Researcher: The target is PilP, a type IV pilus biogenesis protein from Xanthomonadales: MRCFSFSLLWLFSLPLAAQPATHPCAAVAVPAERLACYDQAFPPPPEVHEAANERARADFGFDQPRESLRNPGQAVEQADPQGIESTVIRVDHGRNGRSFNLENGQVWTQTDARSGGQVQPGDSVQVRKAILAGYQLVTPNGVVLRVRRTR

The starting design is a minibinder of 68 residues: SYYYYEQFYYFKETVLQILEDILLELMKKREENGPDDEELDRLIDIFLTISISIKEYLDKKEDELDDQ

Computed backbone of the complex, before any changes:
């Protein structure tokens, strides 16, 4: 007569490593410090920085008060370009000055009454942050125009 | 406190815009007068120095409000 004694012993074979797996970073209470901890442990790939740079260039000229930064780690994702370069595809003349339609999809409109600084379709222009405030478009012949982003 | 931060941000931007407009008029005058106007060069240098100090002060005050 062969015994059936083995079924109950299998119920007591507990896995030795049944502890929950928690990363040390998960214990960091401050969210921004927790994110920084994880980013150091698992560095973001280069394409995260490239995407931040591209987003910053697309938003160049739309200055607003910062939304409250709830996580200091979010500042790492904020690229802050000092300028862009693009080709002019169209120049519109209005009563307040010229509007420059750029190949990158941006539209910049003069905020000064300067009529100098010739710009034609096909010209390469630089738009940059001014020293104190606002934006400047630099024409191919080096004339500086005051501009604001309108699109 | 975000309401006060926003009011301060627009105040700062307004002040710095006025200073930038003045700076650009001085630079335009500099271009018209040529490199031999030493009095204008001194004025521009003084104005720029003061304006950068104002900007740094206003940026610092803005940062203090953002930290609250």
């Amino acid at each position: 007569m062969r015994c059936f004694s083995f079924s109950l012993l299998w119920l007591f074979s507990l896995p030795l490593a049944a502890q929950p797996a928690t990363h040390p970073c998960a214990a960091v209470a401050v969210p921004a410090e927790r994110l920084a901890c994880y980013d150091q442990a698992f560095p973001p790939p280069p394409e995260v920085h490239e995407a931040a740079n591209e987003r910053a260039r697309a938003d160049f000229g739309f200055d607003q008060p910062r939304e409250s930064l709830r996580n200091p780690g979010q500042a790492v994702e904020q690229a802050d370009p000092q300028g862009i370069e693009s080709t002019v595809i169209r120049v519109d003349h209005g009563r307040n000055g010229r509007s420059f339609n750029l190949e990158n999809g941006q539209v910049w409109t003069q905020t000064d009454a300067r009529s100098g600084g010739q710009v034609q379709p096909g010209d390469s222009v630089q738009v940059r942050k001014a020293i104190l405030a606002g934006y400047q478009l630099v024409t191919p012949n080096g004339v500086v125009l005051r501009v604001r982003r309108t699109r | 406190s975000y309401y006060y931060y926003e009011q301060f941000y627009y105040f700062k931007e307004t002040v710095l815009q006025i200073l930038e407009d003045i700076l650009l008029e001085l630079m335009k005058k500099r271009e018209e007068n040529g490199p031999d106007d030493e009095e204008l060069d001194r004025l521009i240098d003084i104005f720029l120095t003061i304006s950068i100090s104002i900007k740094e002060y206003l940026d610092k005050k803005e940062d203090e409000l953002d930290d609250q």

Where do they meet?

Modeller: Mostly at two target loops. At one, binder Y5, E6, Y9 and Y10 gather around target P65, while binder D63 and D66 form salt bridges with target R66. At the other, binder L16, S51 and K55 surround target L132, and binder E20 hydrogen-bonds to the backbone of target I131 through A133. Binder D21 and L24 meet target R146 on a nearby strand. All structures and outcomes here come from computation, not experiment.

Researcher: What happens with Y9->Q and L24->Q in helix 1?

Modeller: Computed binding is about the same, so the starting design remains the parent. Position 9 lets go of target Q64 and P65, and position 24 leaves target R146 to graze Q136 and V144. The contacts don't explain why these losses cost so little.

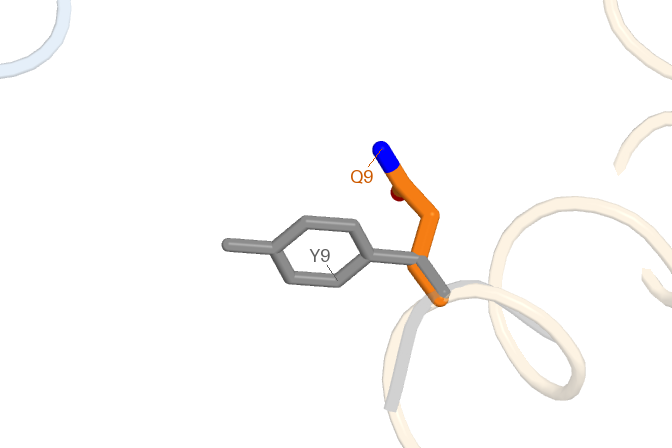
Y9->Q, with the old side chain gray and the new one orange; target residues, otherwise blue, are too distant to be drawn. Here and below, any dashes link polar atoms that lie close in one sampled model; some don't hold up in repeat predictions, and the text doesn't count them.

Researcher: And Y5->F in the same helix?

Modeller: It is predicted to impair binding. Tyrosine lies against target P65 and R66 and hydrogen-bonds to the R66 backbone, whereas the variant cannot be placed reliably. The missing hydroxyl may matter, at least in this sequence.

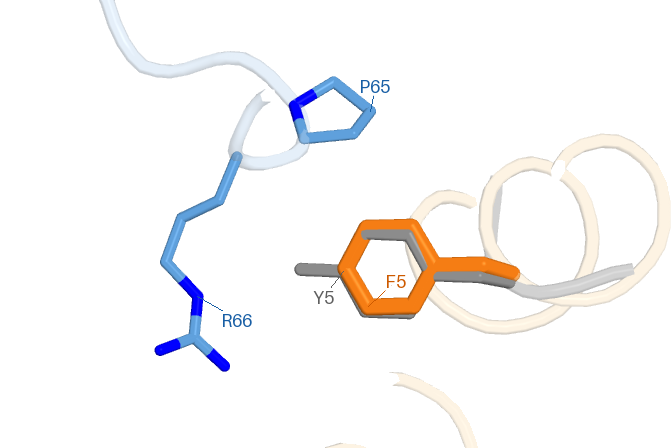
Y5->F on the parent's pose, beside target P65 and R66.

Researcher: What about D66->A in helix 2?

Modeller: It is level with the parent by the score and isn't kept. Alanine gives up the salt bridge with target R66 and rests against target L69, so a small hydrophobic contact may offset the loss here.

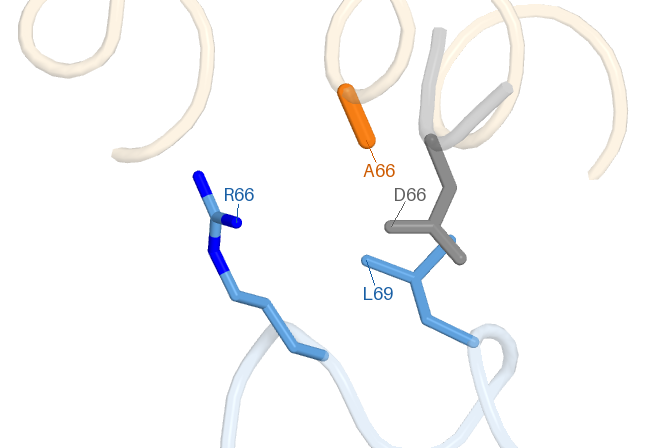
D66->A with target R66 and L69.

Researcher: Suppose Y5->F comes with Q17->E, also in helix 1?

Modeller: Expected affinity hardly changes, and the parent stays. F5 has no lasting hold on the target, position 17 remains peripheral, and binder E25 gains a salt bridge with target R114. That might compensate for losing the tyrosine's contacts.

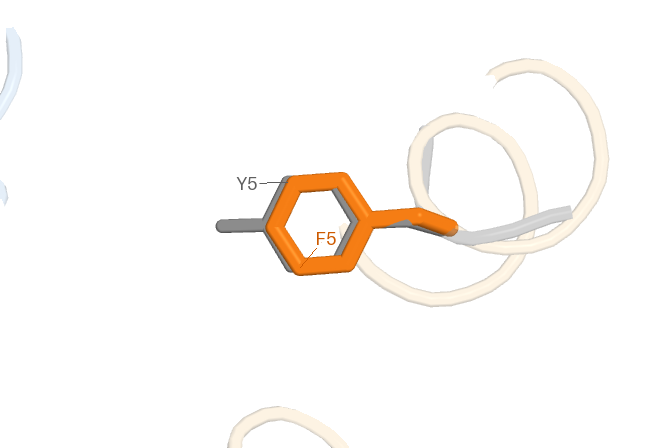
Y5->F, with no target residue near enough to draw.

Researcher: How do Q17->N and D21->Y fare?

Modeller: Computed binding goes down sharply. Binder Q17 only brushes the target, but D21 pairs with target R146, and the variant has no dependable placement. Removing that charge is a plausible cause, though the mutations aren't separated.

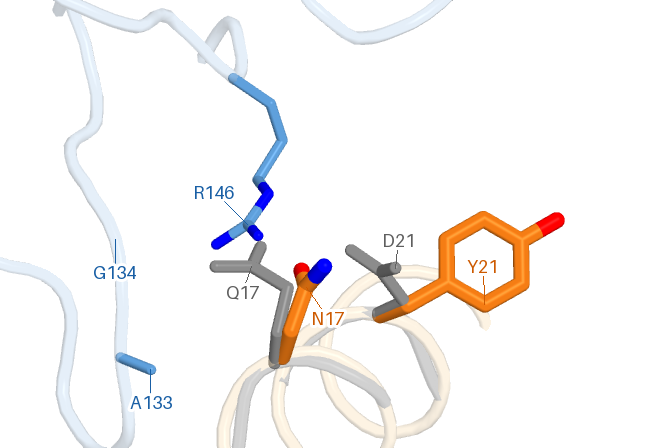
Q17->N and D21->Y on the parent's pose, with target A133, G134 and R146.

Researcher: And E6->D with E20->K, both in helix 1?

Modeller: That variant is far less likely to bind, by the model, and its pose is uncertain. In the parent, E6 touches target P65 and E20 accepts hydrogen bonds from the target backbone around L132. Lysine cannot accept those bonds, and the shorter aspartate may add to the damage.

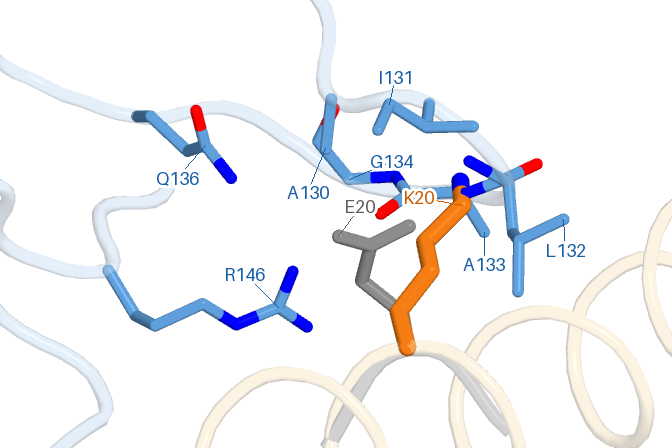
E20->K on the parent's pose, with target A130 through G134, Q136 and R146.

Researcher: What comes of Q17->N with L24->K?

Modeller: The pair is expected to reduce affinity greatly, and no trustworthy pose emerges. Binder L24 lies against target R146, where lysine could be repelled. However, Q17->N appears in both this and the D21->Y variant, so it can't be cleared.

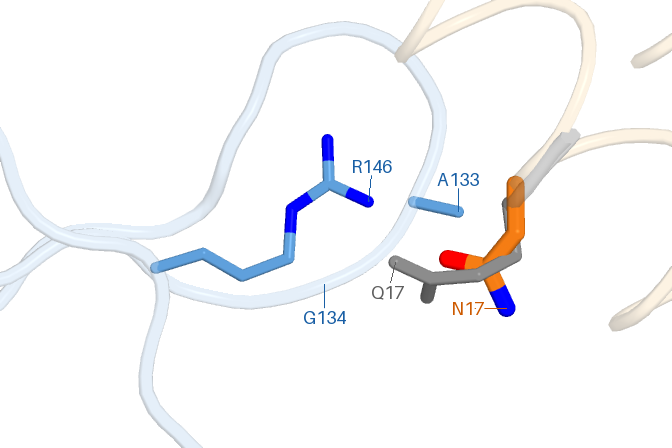
Q17->N with target A133, G134 and R146.

Researcher: Does L19->K in helix 1 make a difference?

Modeller: It is far inferior by the score. The leucine only skims target L132, yet the variant has no clear docking position. Perhaps L19 supports the packing between the binder's helices, which a charge would disturb.

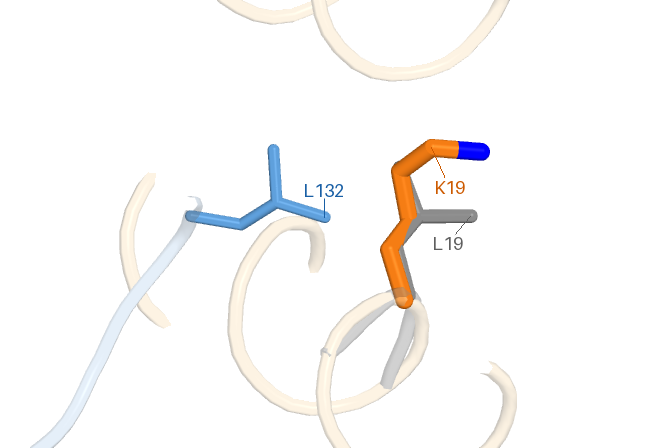
L19->K on the parent's pose, near target L132.

Researcher: And D67->W, at the end of helix 2?

Modeller: It is predicted to improve binding, and this variant becomes the parent. Neither aspartate nor tryptophan contacts the target consistently at this stage, so the contacts leave the gain unexplained.

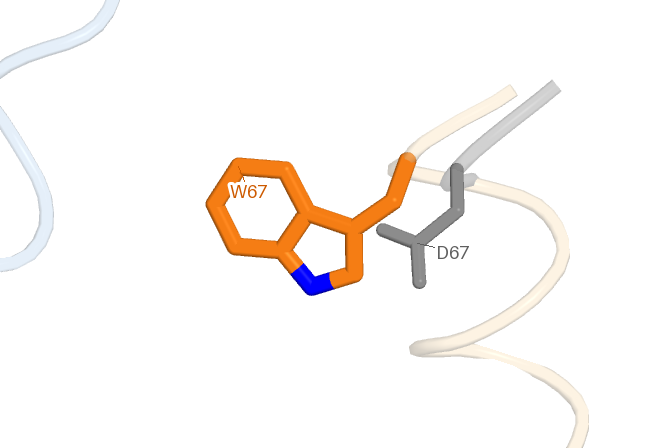
D67->W, with no target residue close enough to show.

Researcher: What about E20->F with I52->G, one in each helix?

Modeller: Computed binding drops steeply, leaving no reliable pose. Phenylalanine cannot reproduce the glutamate's hydrogen bonds to the backbone of target L132 and A133. Binder I52 only grazes target L132, but glycine could loosen helix 2, so either mutation may be responsible.

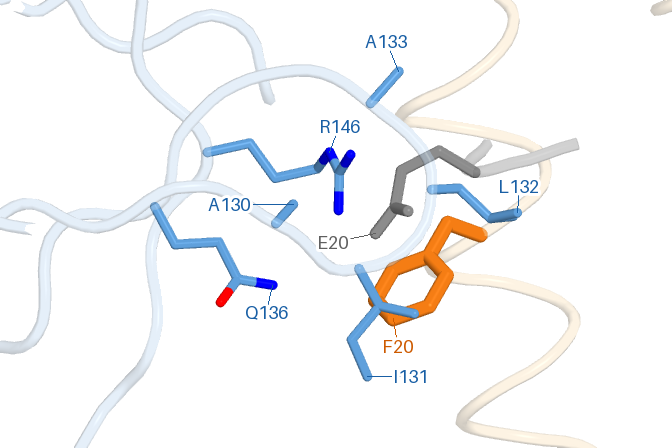
E20->F with target A130 through A133, Q136 and R146.

Researcher: How about Y9->W in helix 1 with D63->T in helix 2?

Modeller: Together they are expected to enhance affinity, and both are carried forward. Tryptophan loses the tyrosine's hydrogen bond to the target Q64 backbone but covers target D63 as well as Q64 and P65. Binder T63 gives up the salt bridge with target R66. The broader ring may suit this loop, though neither mutation can be credited alone.

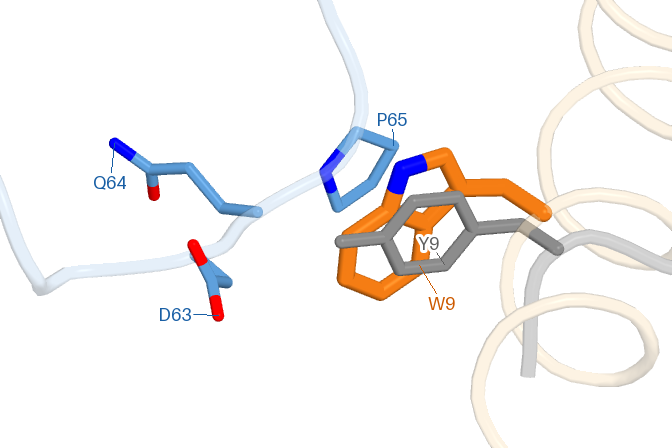
Y9->W with target D63, Q64 and P65.

Researcher: What does L16->F do in helix 1?

Modeller: It is inferior to the new parent by the score. Phenylalanine presses on target L132 and A133, which leucine only brushes, and the binder shifts. Binder W9 and E13 reach target T111, but binder Y2 loses target R66 and E67. Extra bulk at one loop seems to disturb the grip on the other.

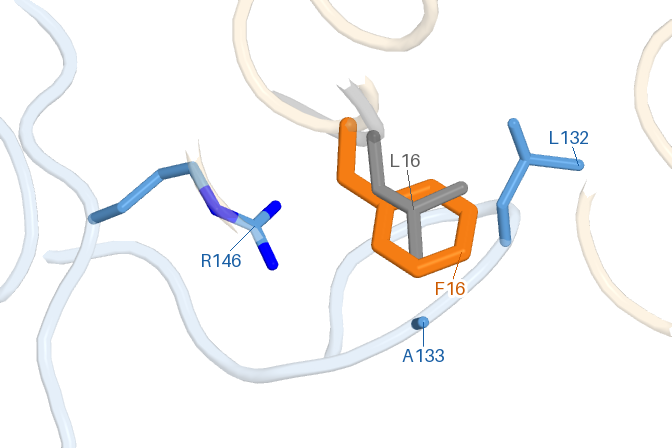
L16->F with target L132, A133 and R146, the parent overlaid on the variant's pose.

Researcher: And D66->A on this parent?

Modeller: Here it is predicted to impair binding. The salt bridge with target R66 disappears, and binder W67 loses a contact it now has with target P72. With binder D63 already replaced, this acid may be harder to spare than in the starting design.

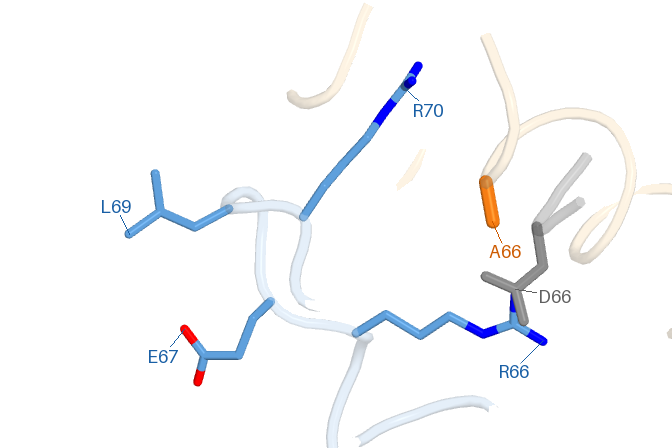
D66->A with target R66, E67, L69 and R70.

Researcher: What follows from K55->V in helix 2?

Modeller: Computed binding goes down. Both side chains touch target L132, but the binder adopts a different pose. Lysine's long, flexible stem may fit that leucine better than a short, branched valine does.

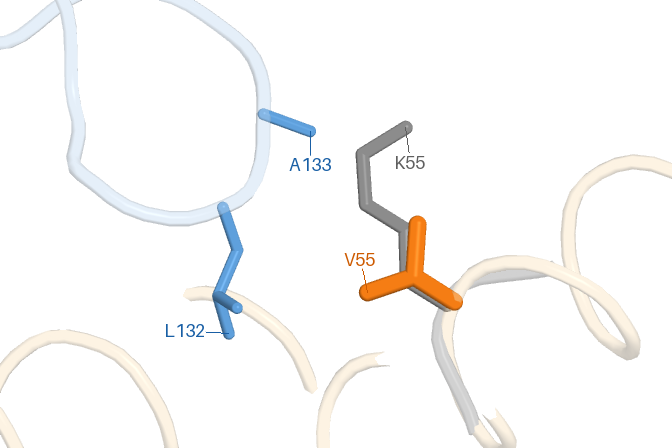
K55->V with target L132 and A133, the parent overlaid on the variant's pose.

Researcher: Suppose E20->Q accompanies D66->A?

Modeller: This variant is more likely to bind, by the model, and becomes the parent. Glutamine loses a salt bridge with target R146 but keeps the hydrogen bonds to the backbone of target L132 and A133. Binder A66 trades its predecessor's salt bridge for a backbone hydrogen bond to target R70, and binder W67 settles against target R66. Since D66->A alone hurts the same parent, E20->Q appears to make the difference, at least in this pairing. Position 20 seems to need hydrogen bonding more than charge.

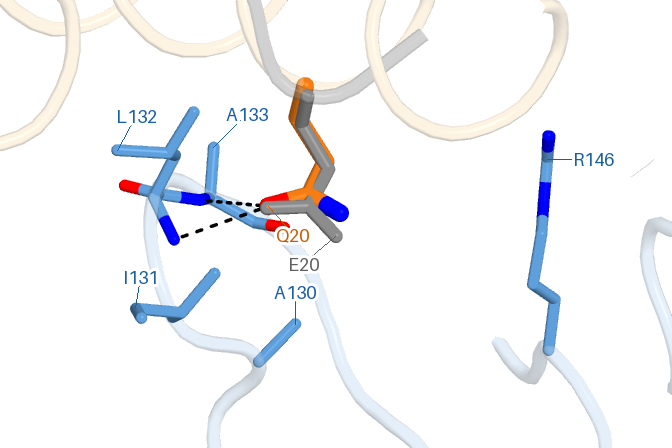
E20->Q with target A130 through A133 and R146.

Researcher: What about Y10->S in helix 1 with L48->I in helix 2?

Modeller: They are expected to reduce affinity substantially. Position 10 loses its faint touch on target P65, position 48 comes off target I131, and binder Y2 and Y5 lose contacts around target R66. Leucine's shape may matter for reaching I131, but the effects can't be separated.

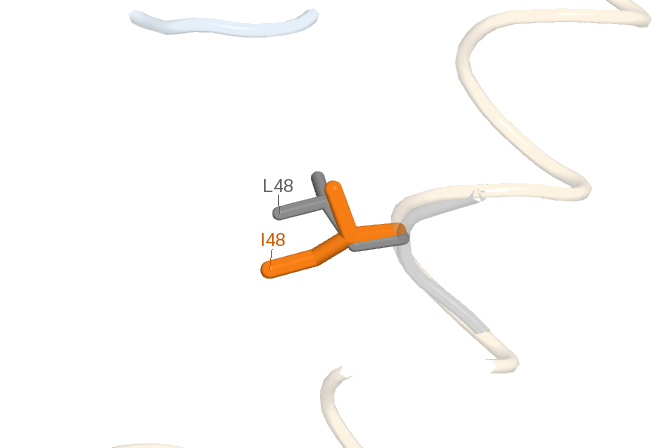
L48->I, with no target residue within drawing distance.

Researcher: And E13->H with L23->I, both in helix 1?

Modeller: By the score, that variant is far inferior. Histidine removes a negative charge near target D63, and isoleucine sits more closely against target L132, both of which look favorable. However, binder Y5 and A66 lose target R70, and binder E62 loses its salt bridge with target R66. Those distant losses may outweigh the local gains.

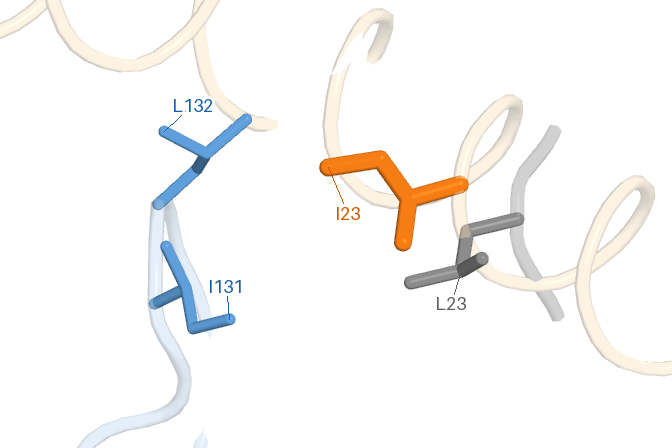
L23->I with target I131 and L132.

Researcher: How does L24->E fare?

Modeller: It is predicted to impair binding and isn't kept. Glutamate keeps the leucine's contact with target R146 and adds a salt bridge, but binder Y2 and Y5 both lose target R70. The new ion pair apparently doesn't repay the weaker packing at the other loop.

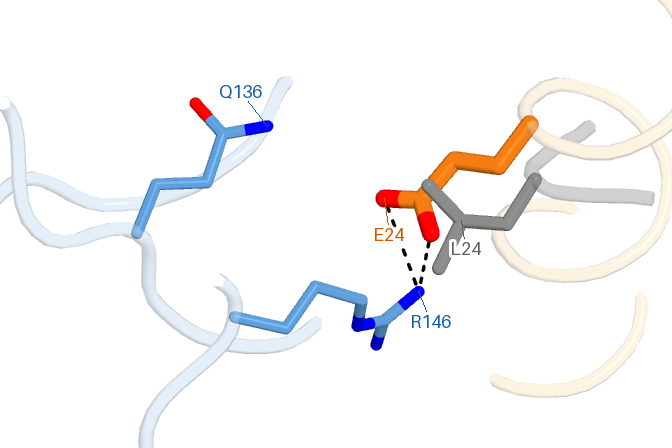
L24->E with target Q136 and R146.

Researcher: Which design is best overall?

Modeller: The one carrying Y9->W, E20->Q, D63->T, D66->A and D67->W: SYYYYEQFWYFKETVLQILQDILLELMKKREENGPDDEELDRLIDIFLTISISIKEYLDKKETELAWQ

Its computed binding is far better than the starting design's, and its interface is predicted with confidence.

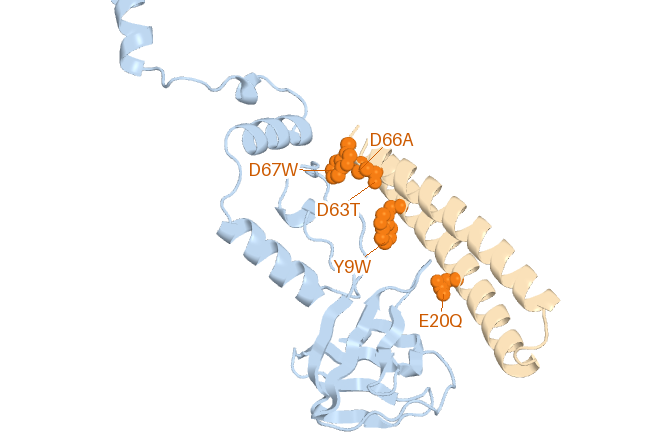
The final complex, with the target pale blue, the binder pale orange and the side chains that differ from the start as orange spheres.

Researcher: So what does this target want from a binder?

Modeller: The predictions favor holding both loops at once. Along target D63 to P72 they favor aromatic side chains: binder Y2 and Y5, which also hydrogen-bond to the target R66 backbone, W9 across target D63 to P65, and W67 against target R66 and R70 to P72. Binder E62 supplies an acidic partner for target R66.

Around target I131 to A133, they favor a hydrogen-bond acceptor such as glutamine at binder position 20, with L48, S51, I52 and the long stem of K55 enclosing the target's hydrophobic side chains. Beside target R146, an uncharged residue at binder position 24 fares best.

They argue against a charge at binder position 19, extra bulk at 16 and valine at 55. With less certainty, because those mutations come in pairs, they also disfavor lysine or phenylalanine at 20 and tyrosine at 21. A contact gained at one loop tends not to help predicted binding when it loosens the other.